# Antibody variants against a Pseudomonadaceae plasmid stabilization protein

The target is a plasmid stabilization protein from Pseudomonadaceae: MTARAFQVRFSASARTGALDQMHHLAKSVSRREALAKMTSVVDEVASELRKSPLAHPIAAAGAEFGIARYREIAKSGYRAGYLIDEARREAVVLAIFRDGQDIRELLYRHLLIS

The starting Fv, with heavy (HC) and light (LC) chains each numbered sequentially, is: VH: QVQLQESGPGLVKPSETLSLTCTVSGFSVGYYDLHWVRQAPGKGLEWLGVIYSDGSTNYNTPFTSRLTISVDTSKNQFSLKLSSVTAADTAVYYCARSYENVLDHWGQGTLVTVSS VL: EIVLTQSPDFQSVTPKEKVTITCRASQSVGPFLHWYQQKPDQSPKLLIKHVIKLASGIPSRFSGSGSGTDFTLTINSLEAEDAATYYCQQTITDLWTFGQGTKLEIK

Structure prediction before any mutation:
């Protein structure tokens, strides 16, 4: 079965999250290197979600906040949390964060902002 | 092959409503975020607004009271209505689609002149 | 509102030269900065997305760089067909804005 391409959209919280991760990484590498890394992560997340949005696990953190279909994708030391609207063939990225980072505050902020 | 094409009247009288349609091919309007951007003669690009795939809209601040963007999935079209136009609304109007929050495909543009 | 200020507004350039155009954001926009090219009498075309990623079909003489608030579009060995107006755009917020544009003309 050929999977239909999904629209991928980064929410305001995901875009702010990527910016925050870039700034955090820039404490350890140059700003140019941090930007290149976060650009790569954004691109890899978008590419994978376009092709295989349902191939990634439903994450337990989503159930804690009543987001039953919350999924996570891991790429290059980062994770992206997202939701799928199958009828609209859309994946909406809610958060971008480091592996091991507690995402509960990020999900809480998205619920307040959305 | 993704294509967008604007259509509508090239001349609109002051105080009337400017109405344009964007006809698309190579994708379905119901699955993408769809934008209008304009460019006054000799000036830069001005983002007008977007209709998201879920049907919600977001308009640039100066246009919130005058702009309506809508979609017709049965015709694979989306449209712009800008009410109460003046000469300042004379511009080339572009429709565009976004993907990953980037305007990846644009129409060829249509000039709309607001004149008596 | 995030203001993008491009520099210069206009530049007369010689073929085969290296050309740089800058875009400064009024606040950090991170990787959510894009470049468009508009040739005379044509619609804009996506040139670079997310600061550094060339769009499909864009020649490798174009490149982008940046640090979150200050961004550069570079054309290595300018060609005559690169005579155009170049716009940066930010998408960090839901209120999208463009820079005012930089027009390049060939001497």
């Amino acid at each position: 079965m050929t999977a239909r391409a999904f629209q991928v959209r980064f929410s305001a919280s995901a875009r702010t999250g990527a910016l925050d991760q870039m700034h955090h990484l820039a404490k350890s590498v140059s700003r140019r290197e941090a930007l290149a890394k976060m650009t790569s992560v954004v691109d890899e997340v978008a590419s994978e979600l376009r092709k295989s949005p349902l191939a990634h696990p439903i994450a337990a953190a989503g159930a804690e906040f009543g987001i039953a279909r919350y999924r996570e994708i891991a790429k290059s030391g980062y994770r992206a949390g997202y939701l799928i609207d199958e009828a609209r063939r859309e994946a909406v990225v809610l958060a971008i964060f480091r592996d091991g980072q507690d995402i509960r505050e990020l999900l809480y902020r998205h619920l307040l902002i959305s | 092959q993704v294509q967008l094409q604007e259509s509508g009247p090239g001349l609109v009288k002051p105080s009337e409503t400017l109405s344009l349609t964007c006809t698309v091919s190579g994708f379905s309007v119901g699955y993408y975020d769809l934008h209008w951007v304009r460019q006054a003669p000799g000036k830069g690009l001005e983002w007008l607004g977007v209709i998201y795939s879920d049907g919600s809209t977001n308009y640039n601040t100066p246009f919130t009271s005058r702009l309506t963007i809508s979609v017709d999935t049965s015709k694979n079209q989306f449209s712009l209505k800008l009410s109460s136009v003046t000469a300042a609304d004379t511009a080339v109007y572009y429709c565009a689609r976004s993907y990953e929050n980037v305007l990846d495909h644009w129409g060829q543009g249509t000039l709309v002149t607001v004149s008596s | 509102e995030i203001v993008l200020t491009q520099s210069p507004d206009f530049q007369s350039v010689t073929p085969k030269e290296k050309v740089t155009i800058t875009c400064r954001a009024s606040q950090s926009v991170g990787p959510f900065l894009h470049w468009y090219q508009q040739k005379p009498d044509q619609s804009p075309k996506l040139l670079i997305k997310h600061v550094i990623k060339l769009a499909s079909g864009i020649p490798s003489r174009f490149s982008g760089s940046g640090s979150g608030t200050d961004f550069t579009l570079t054309i290595n060995s300018l060609e005559a067909e690169d005579a155009a107006t170049y716009y940066c755009q930010q998408t960090i917020t839901d209120l999208w804005t463009f820079g005012q544009g930089t027009k390049l003309e060939i001497k």

Every structure and outcome here is a computed view of the interface, not a laboratory measurement.

## The Arg9 strand and the neighbouring helices

The first mutant, HC Tyr52 to Val, is predicted to enhance affinity. The tyrosine lies against target Arg9, whereas valine has no lasting partner. Elsewhere, LC Pro31 gains target Met38, LC Phe32 gains target Phe10, and HC Asp33 no longer sits near the like-charged target Glu90. Removing the ring may let the Fv settle differently. This mutant becomes the parent.

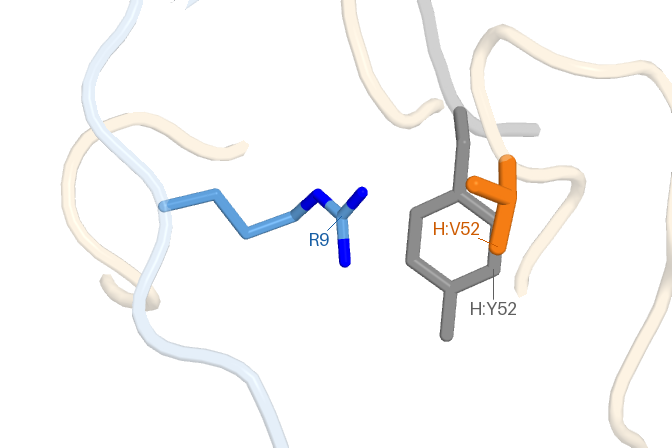
HC Tyr52 to Val beside target Arg9, with the old side chain gray, the new one orange and the target blue. Only one of the repeated predictions is pictured each time, with dashes for its possible hydrogen bonds; some don't hold up in repeat predictions, and the text doesn't count them.

Combining HC Glu100 to Met, HC Asn101 to Gln and LC Ile92 to Trp severely compromises predicted affinity. In the parent, the two HC residues hydrogen-bond to the target backbone at Val8 and Phe10, the glutamate pairs with target Arg50, and the isoleucine rests on target Arg15 and Leu19. The mutant cannot be placed reliably, so no single swap can be blamed.

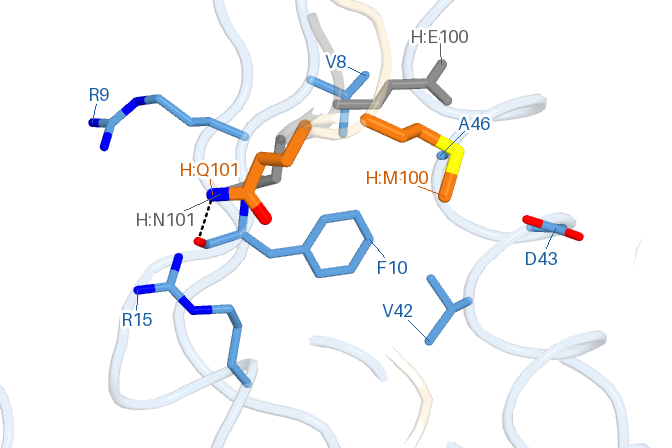
HC Glu100 to Met and Asn101 to Gln near target Val8, Phe10 and Ala46.

For LC Ile92 to Tyr, modelled binding is on par with the parent's. Tyrosine still covers target Arg15 and Leu19 and also reaches Thr16. Its backbone gains a hydrogen bond to target Arg15 while LC Thr93 loses one, apparently an even trade. Isoleucine stays.

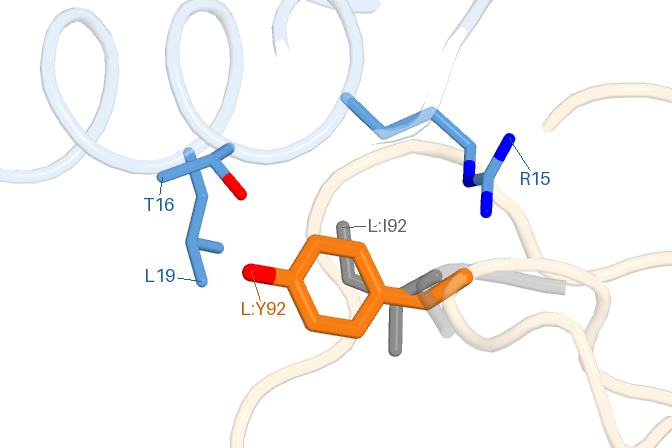
LC Ile92 to Tyr with target Arg15, Thr16 and Leu19.

After LC Pro31 to Asp, the Fv is expected to bind far more loosely. Proline sits against target Met38, Thr39 and Val42, and the mutant has no dependable binding mode. Burying a carboxylate on that largely nonpolar surface is probably costly.

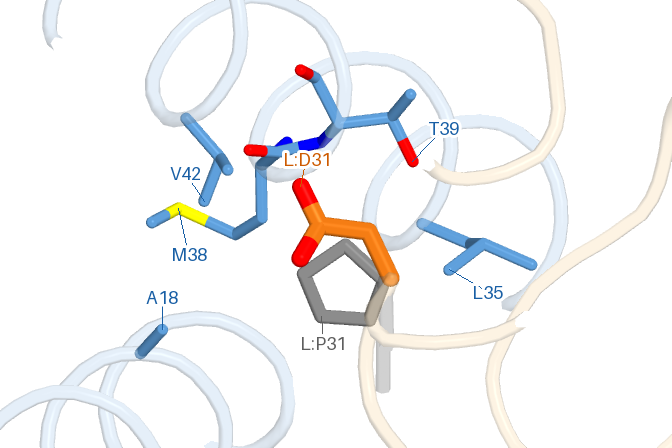
LC Pro31 to Asp, overlaid on the parent's pose, near target Met38, Thr39 and Val42.

HC Asn101 to Val is computed to be strongly affinity-reducing. Asparagine hydrogen-bonds to the backbone of target Phe10, while valine, with no polar side-chain group, only grazes target Phe10 and Arg15. HC Ser98, Tyr99 and Glu100 lose hydrogen bonds too, suggesting that the asparagine holds the whole loop against the strand.

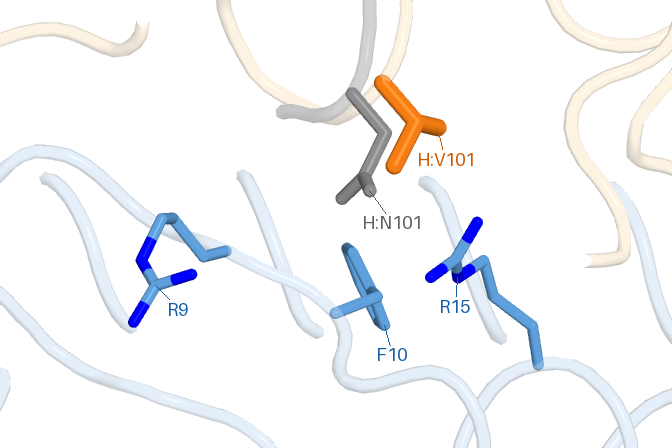
HC Asn101 to Val with target Arg9, Phe10 and Arg15.

Pairing LC Pro31 to Ile with LC Phe32 to Trp boosts predicted affinity. Isoleucine covers the same helical patch as proline. Tryptophan keeps the phenylalanine's contacts with target Phe10, Arg15, Ala18 and Val42, and adds a hydrogen bond to the Arg15 backbone, which an indole can donate and a phenyl ring cannot. Both swaps enter the parent.

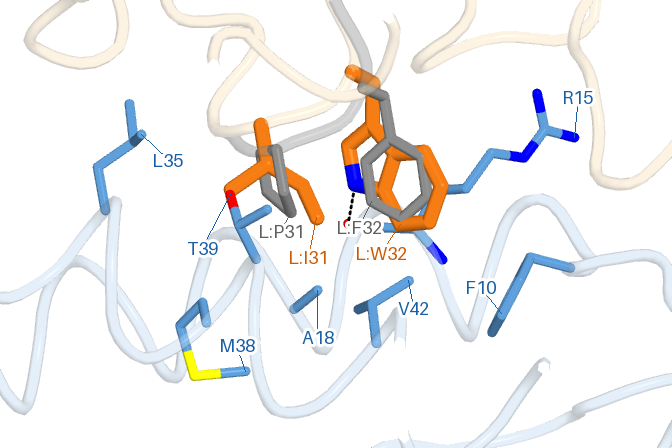
LC Pro31 to Ile and Phe32 to Trp among target Phe10, Arg15, Met38 and Val42.

## Around Leu19 and Arg88

With HC Gly30 to Arg, HC Val52 to Ala and LC Val29 to Lys, modelled binding is much weaker than the parent's. The original residues only brush target Arg88, Arg9 and Leu19, respectively, and the replacements do no more. Nearby, LC Ser28 loses target Leu19 and LC Ile31 loses target Thr39. The loop may be disturbed, but the contacts hardly explain so large a drop.

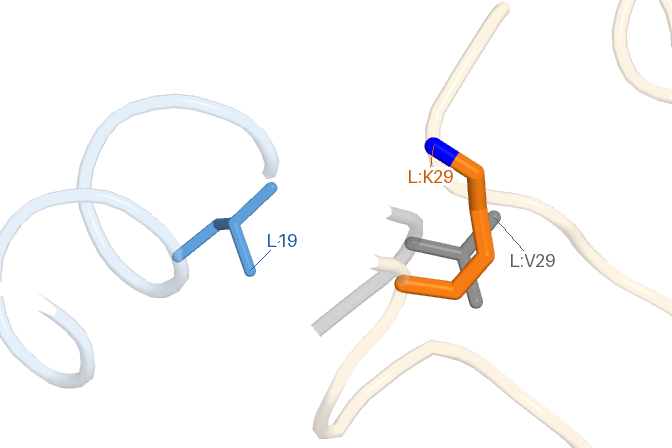
LC Val29 to Lys beside target Leu19.

After HC Tyr31 to Leu, LC Ser28 to Leu and LC Ile92 to Thr, far looser binding is predicted. HC Leu31 keeps target Arg88 but loses Arg4, LC Leu28 cannot hydrogen-bond to target His23, and the smaller LC Thr92 scarcely reaches target Arg15 and Leu19. These losses may add up.

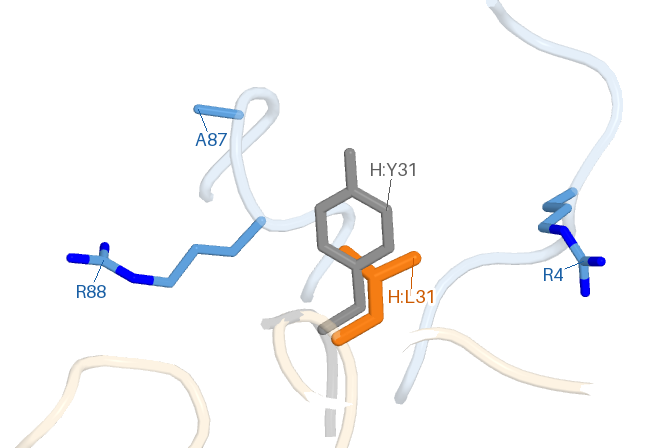
HC Tyr31 to Leu with target Arg4, Ala87 and Arg88.

## CDR-H3 between Val8 and Arg50

The combination of HC Tyr99 to Phe, HC Glu100 to Ile and LC Ser28 to Arg is predicted to reduce affinity. Arginine preserves the serine's contacts, but phenylalanine lacks the hydrogen bond to the backbone of target Phe6. Isoleucine keeps the main-chain bond to target Val8 while giving up the Arg50 salt bridge. The new nonpolar contacts apparently fail to compensate.

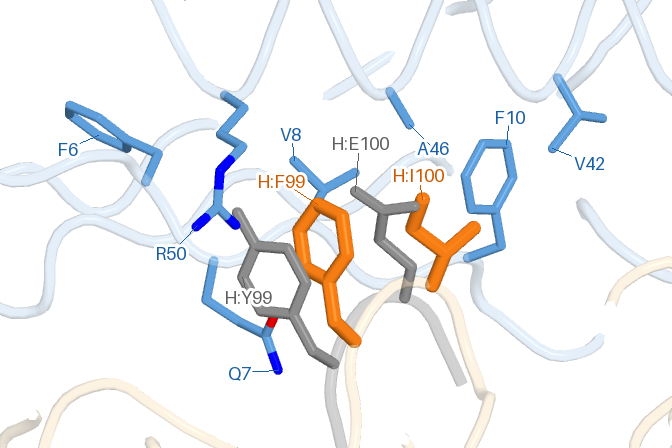
HC Tyr99 to Phe and Glu100 to Ile near target Phe6, Val8 and Arg50.

Swapping HC Glu100 to Leu and HC Asn101 to Phe greatly compromises computed affinity. Both new side chains lie against target Phe10 and its surroundings, yet the bonds to the target's Val8 and Phe10 backbone vanish, along with the Arg50 salt bridge. Hydrophobic bulk seems a poor substitute for polar pairing here.

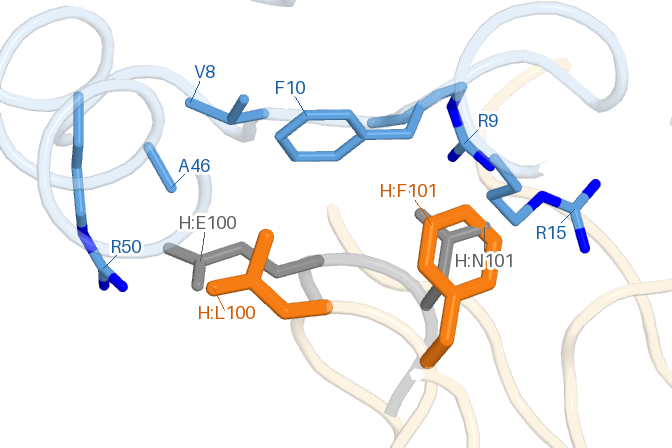
HC Glu100 to Leu and Asn101 to Phe near target Val8, Phe10 and Arg50.

For HC Tyr99 to Leu, predicted binding matches the parent's. Leucine still touches target Gln7 but drops the Phe6 hydrogen bond and the Arg50 contact, so those appear dispensable. The swap is not kept.

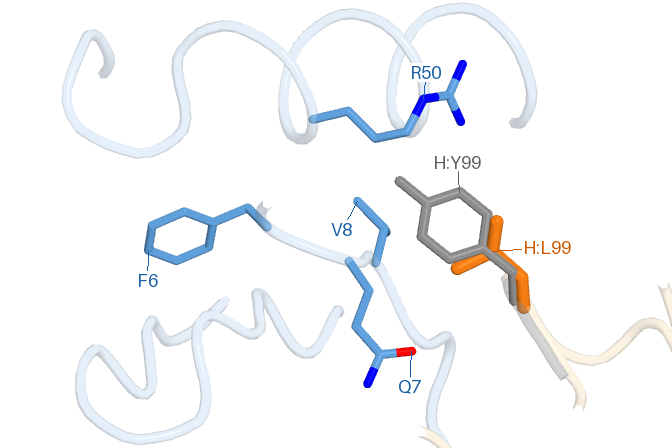
HC Tyr99 to Leu with target Phe6, Gln7 and Arg50.

## The Leu35 helix and the Arg88 edge

After LC Ile31 to Pro and LC Val51 to Ala, the Fv is expected to bind as before. Proline trades target Met38, Thr39 and Val42 for Leu35, which alanine touches just as valine does. The parent stays, but tolerance of proline suggests that LC Trp32 supplies most of the earlier pair's gain.

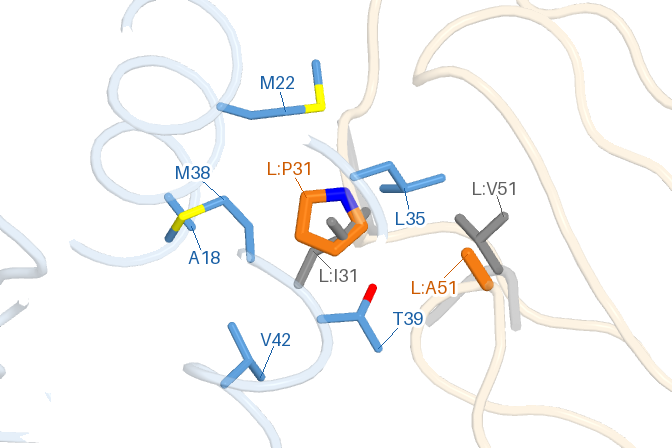
LC Ile31 to Pro and Val51 to Ala near target Leu35, Met38 and Val42.

HC Tyr31 to His is computed to be affinity-neutral and is not retained. Histidine loses target Arg4, keeps Arg88 and adds Arg89. The salt bridge from HC Glu100 to target Arg50 also disappears, a caution against treating that pair as essential.

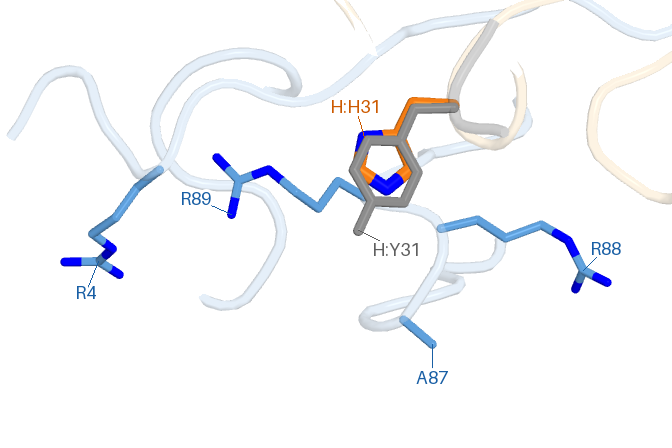
HC Tyr31 to His with target Arg4, Arg88 and Arg89.

On its own, LC Val51 to Ala spares predicted affinity. Either side chain reaches target Leu35, so valine's extra methyl groups seem to contribute little. The parent keeps valine.

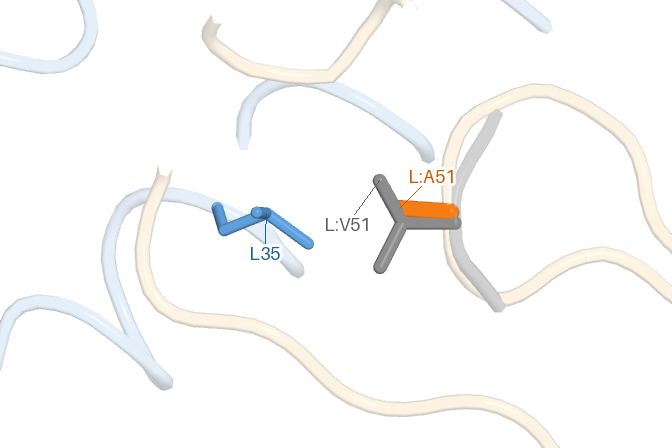
LC Val51 to Ala beside target Leu35.

## The Phe10 and Arg15 surface and the charged rim

With HC Asn101 to Tyr, LC Lys53 to Asn and LC Ile92 to Glu, modelled binding is level with the parent's. Tyrosine preserves the hydrogen bond to the backbone of target Phe10, unlike valine or phenylalanine, and adds one to Arg15. LC Asn53 replaces a salt bridge to target Asp43 with a hydrogen bond, and LC Glu92 bonds to target Arg15 and Thr16 while still touching Leu19. Gains and losses may cancel, and none of the swaps is kept.

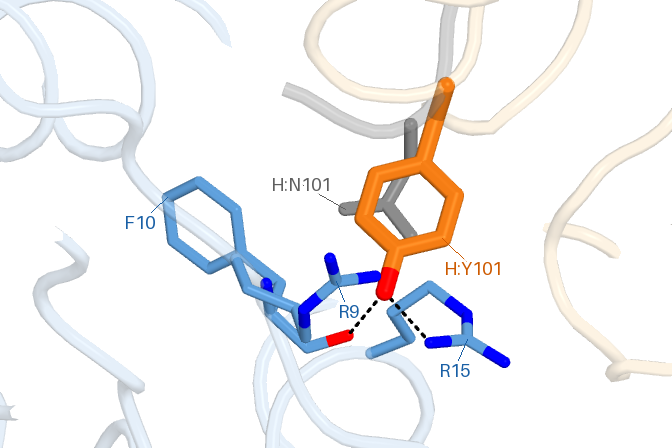
HC Asn101 to Tyr with target Arg9, Phe10 and Arg15.

After HC Tyr31 to Arg and HC Asp54 to Thr, binding is predicted to stay much the same. Arginine gives up target Arg4 and Arg88 and approaches the like-charged Arg89, while threonine, like aspartate, only skims target Arg88. This edge seems forgiving, and the parent is unchanged.

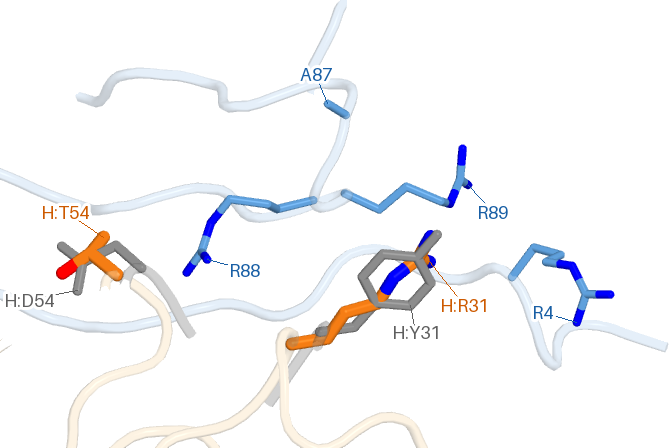
HC Tyr31 to Arg and Asp54 to Thr near target Arg4, Arg88 and Arg89.

HC Tyr31 to Lys with LC Trp32 to Val is predicted to be sharply affinity-reducing. No trustworthy complex emerges, so the new contacts are unknown. Since HC position 31 tolerates arginine, the likelier cause is removal of the indole from among target Phe10, Arg15, Ala18 and Val42, though that swap is not tested alone.

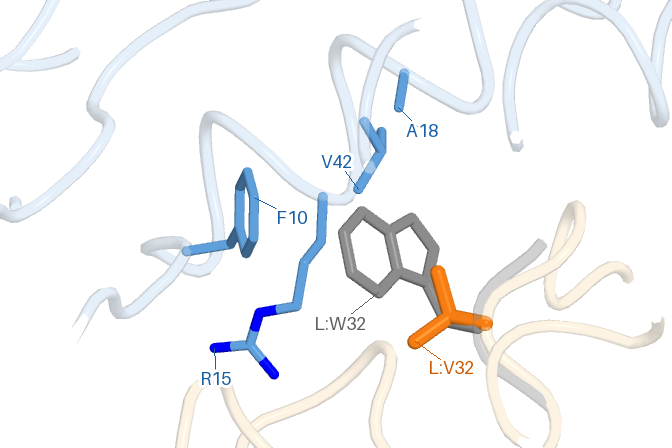
LC Trp32 to Val, overlaid on the parent's pose, among target Phe10, Arg15, Ala18 and Val42.

Together, HC Tyr31 to Gln, HC Asp54 to Arg and HC Tyr99 to Asp boost predicted affinity. Glutamine exchanges the tyrosine's contacts for hydrogen bonds to the target backbone at Ala5 and Arg89. Arginine reaches a new salt bridge with target Asp85, despite lying against Arg88. HC Asp99 bonds to the backbone of target Val8 instead of Phe6 and pairs with Arg50. Better polar complementarity plausibly explains the gain, though no swap can take sole credit. All are carried forward.

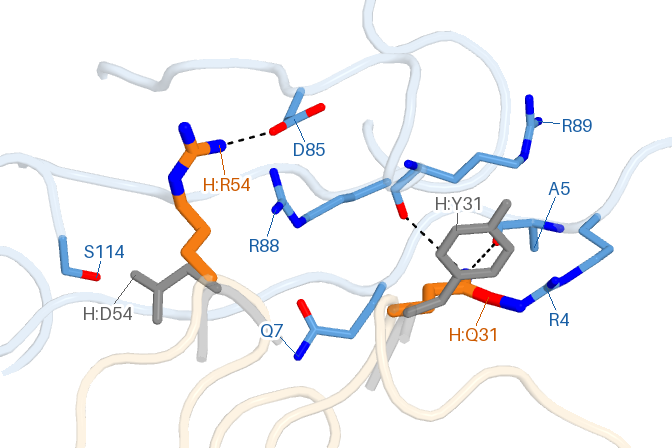
HC Tyr31 to Gln and Asp54 to Arg near target Ala5, Asp85, Arg88 and Arg89.

## The whole interface

That mutant is the best overall, with predicted binding far stronger than the starting Fv's. It carries HC Gln31, Val52, Arg54 and Asp99, and LC Ile31 and Trp32.

Its sequence is: VH: QVQLQESGPGLVKPSETLSLTCTVSGFSVGQYDLHWVRQAPGKGLEWLGVIVSRGSTNYNTPFTSRLTISVDTSKNQFSLKLSSVTAADTAVYYCARSDENVLDHWGQGTLVTVSS VL: EIVLTQSPDFQSVTPKEKVTITCRASQSVGIWLHWYQQKPDQSPKLLIKHVIKLASGIPSRFSGSGSGTDFTLTINSLEAEDAATYYCQQTITDLWTFGQGTKLEIK

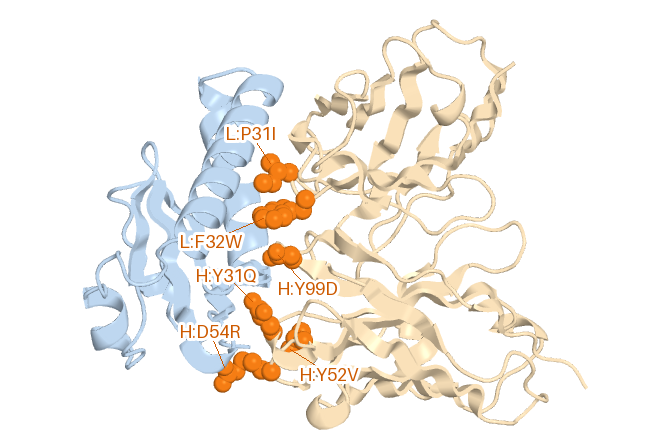
The final complex, with the target pale blue, the binder pale orange and side chains that differ from the start as orange spheres.

The predictions favor a polar CDR-H3 along the target's strand. HC position 101 needs to hydrogen-bond to the backbone of target Phe10, as asparagine does, while HC Glu100 pairs main chains with target Val8 and joins HC Asp99 opposite target Arg50. Against the helices, they favor a large aromatic at LC position 32, preferably tryptophan, beside a nonpolar residue at LC position 31. LC position 92 does best with a side chain long enough to reach target Leu19.

Around that core, the favored design has valine rather than tyrosine at HC position 52, with HC Gln31 and Arg54 on the more permissive rim. It also retains salt bridges from HC Asp33 to target Arg9 and from LC Asp94 to target Arg15, which no swap probes. The predictions argue against aspartate at LC position 31, a small residue at LC position 32, and purely hydrophobic replacements at HC positions 100 and 101.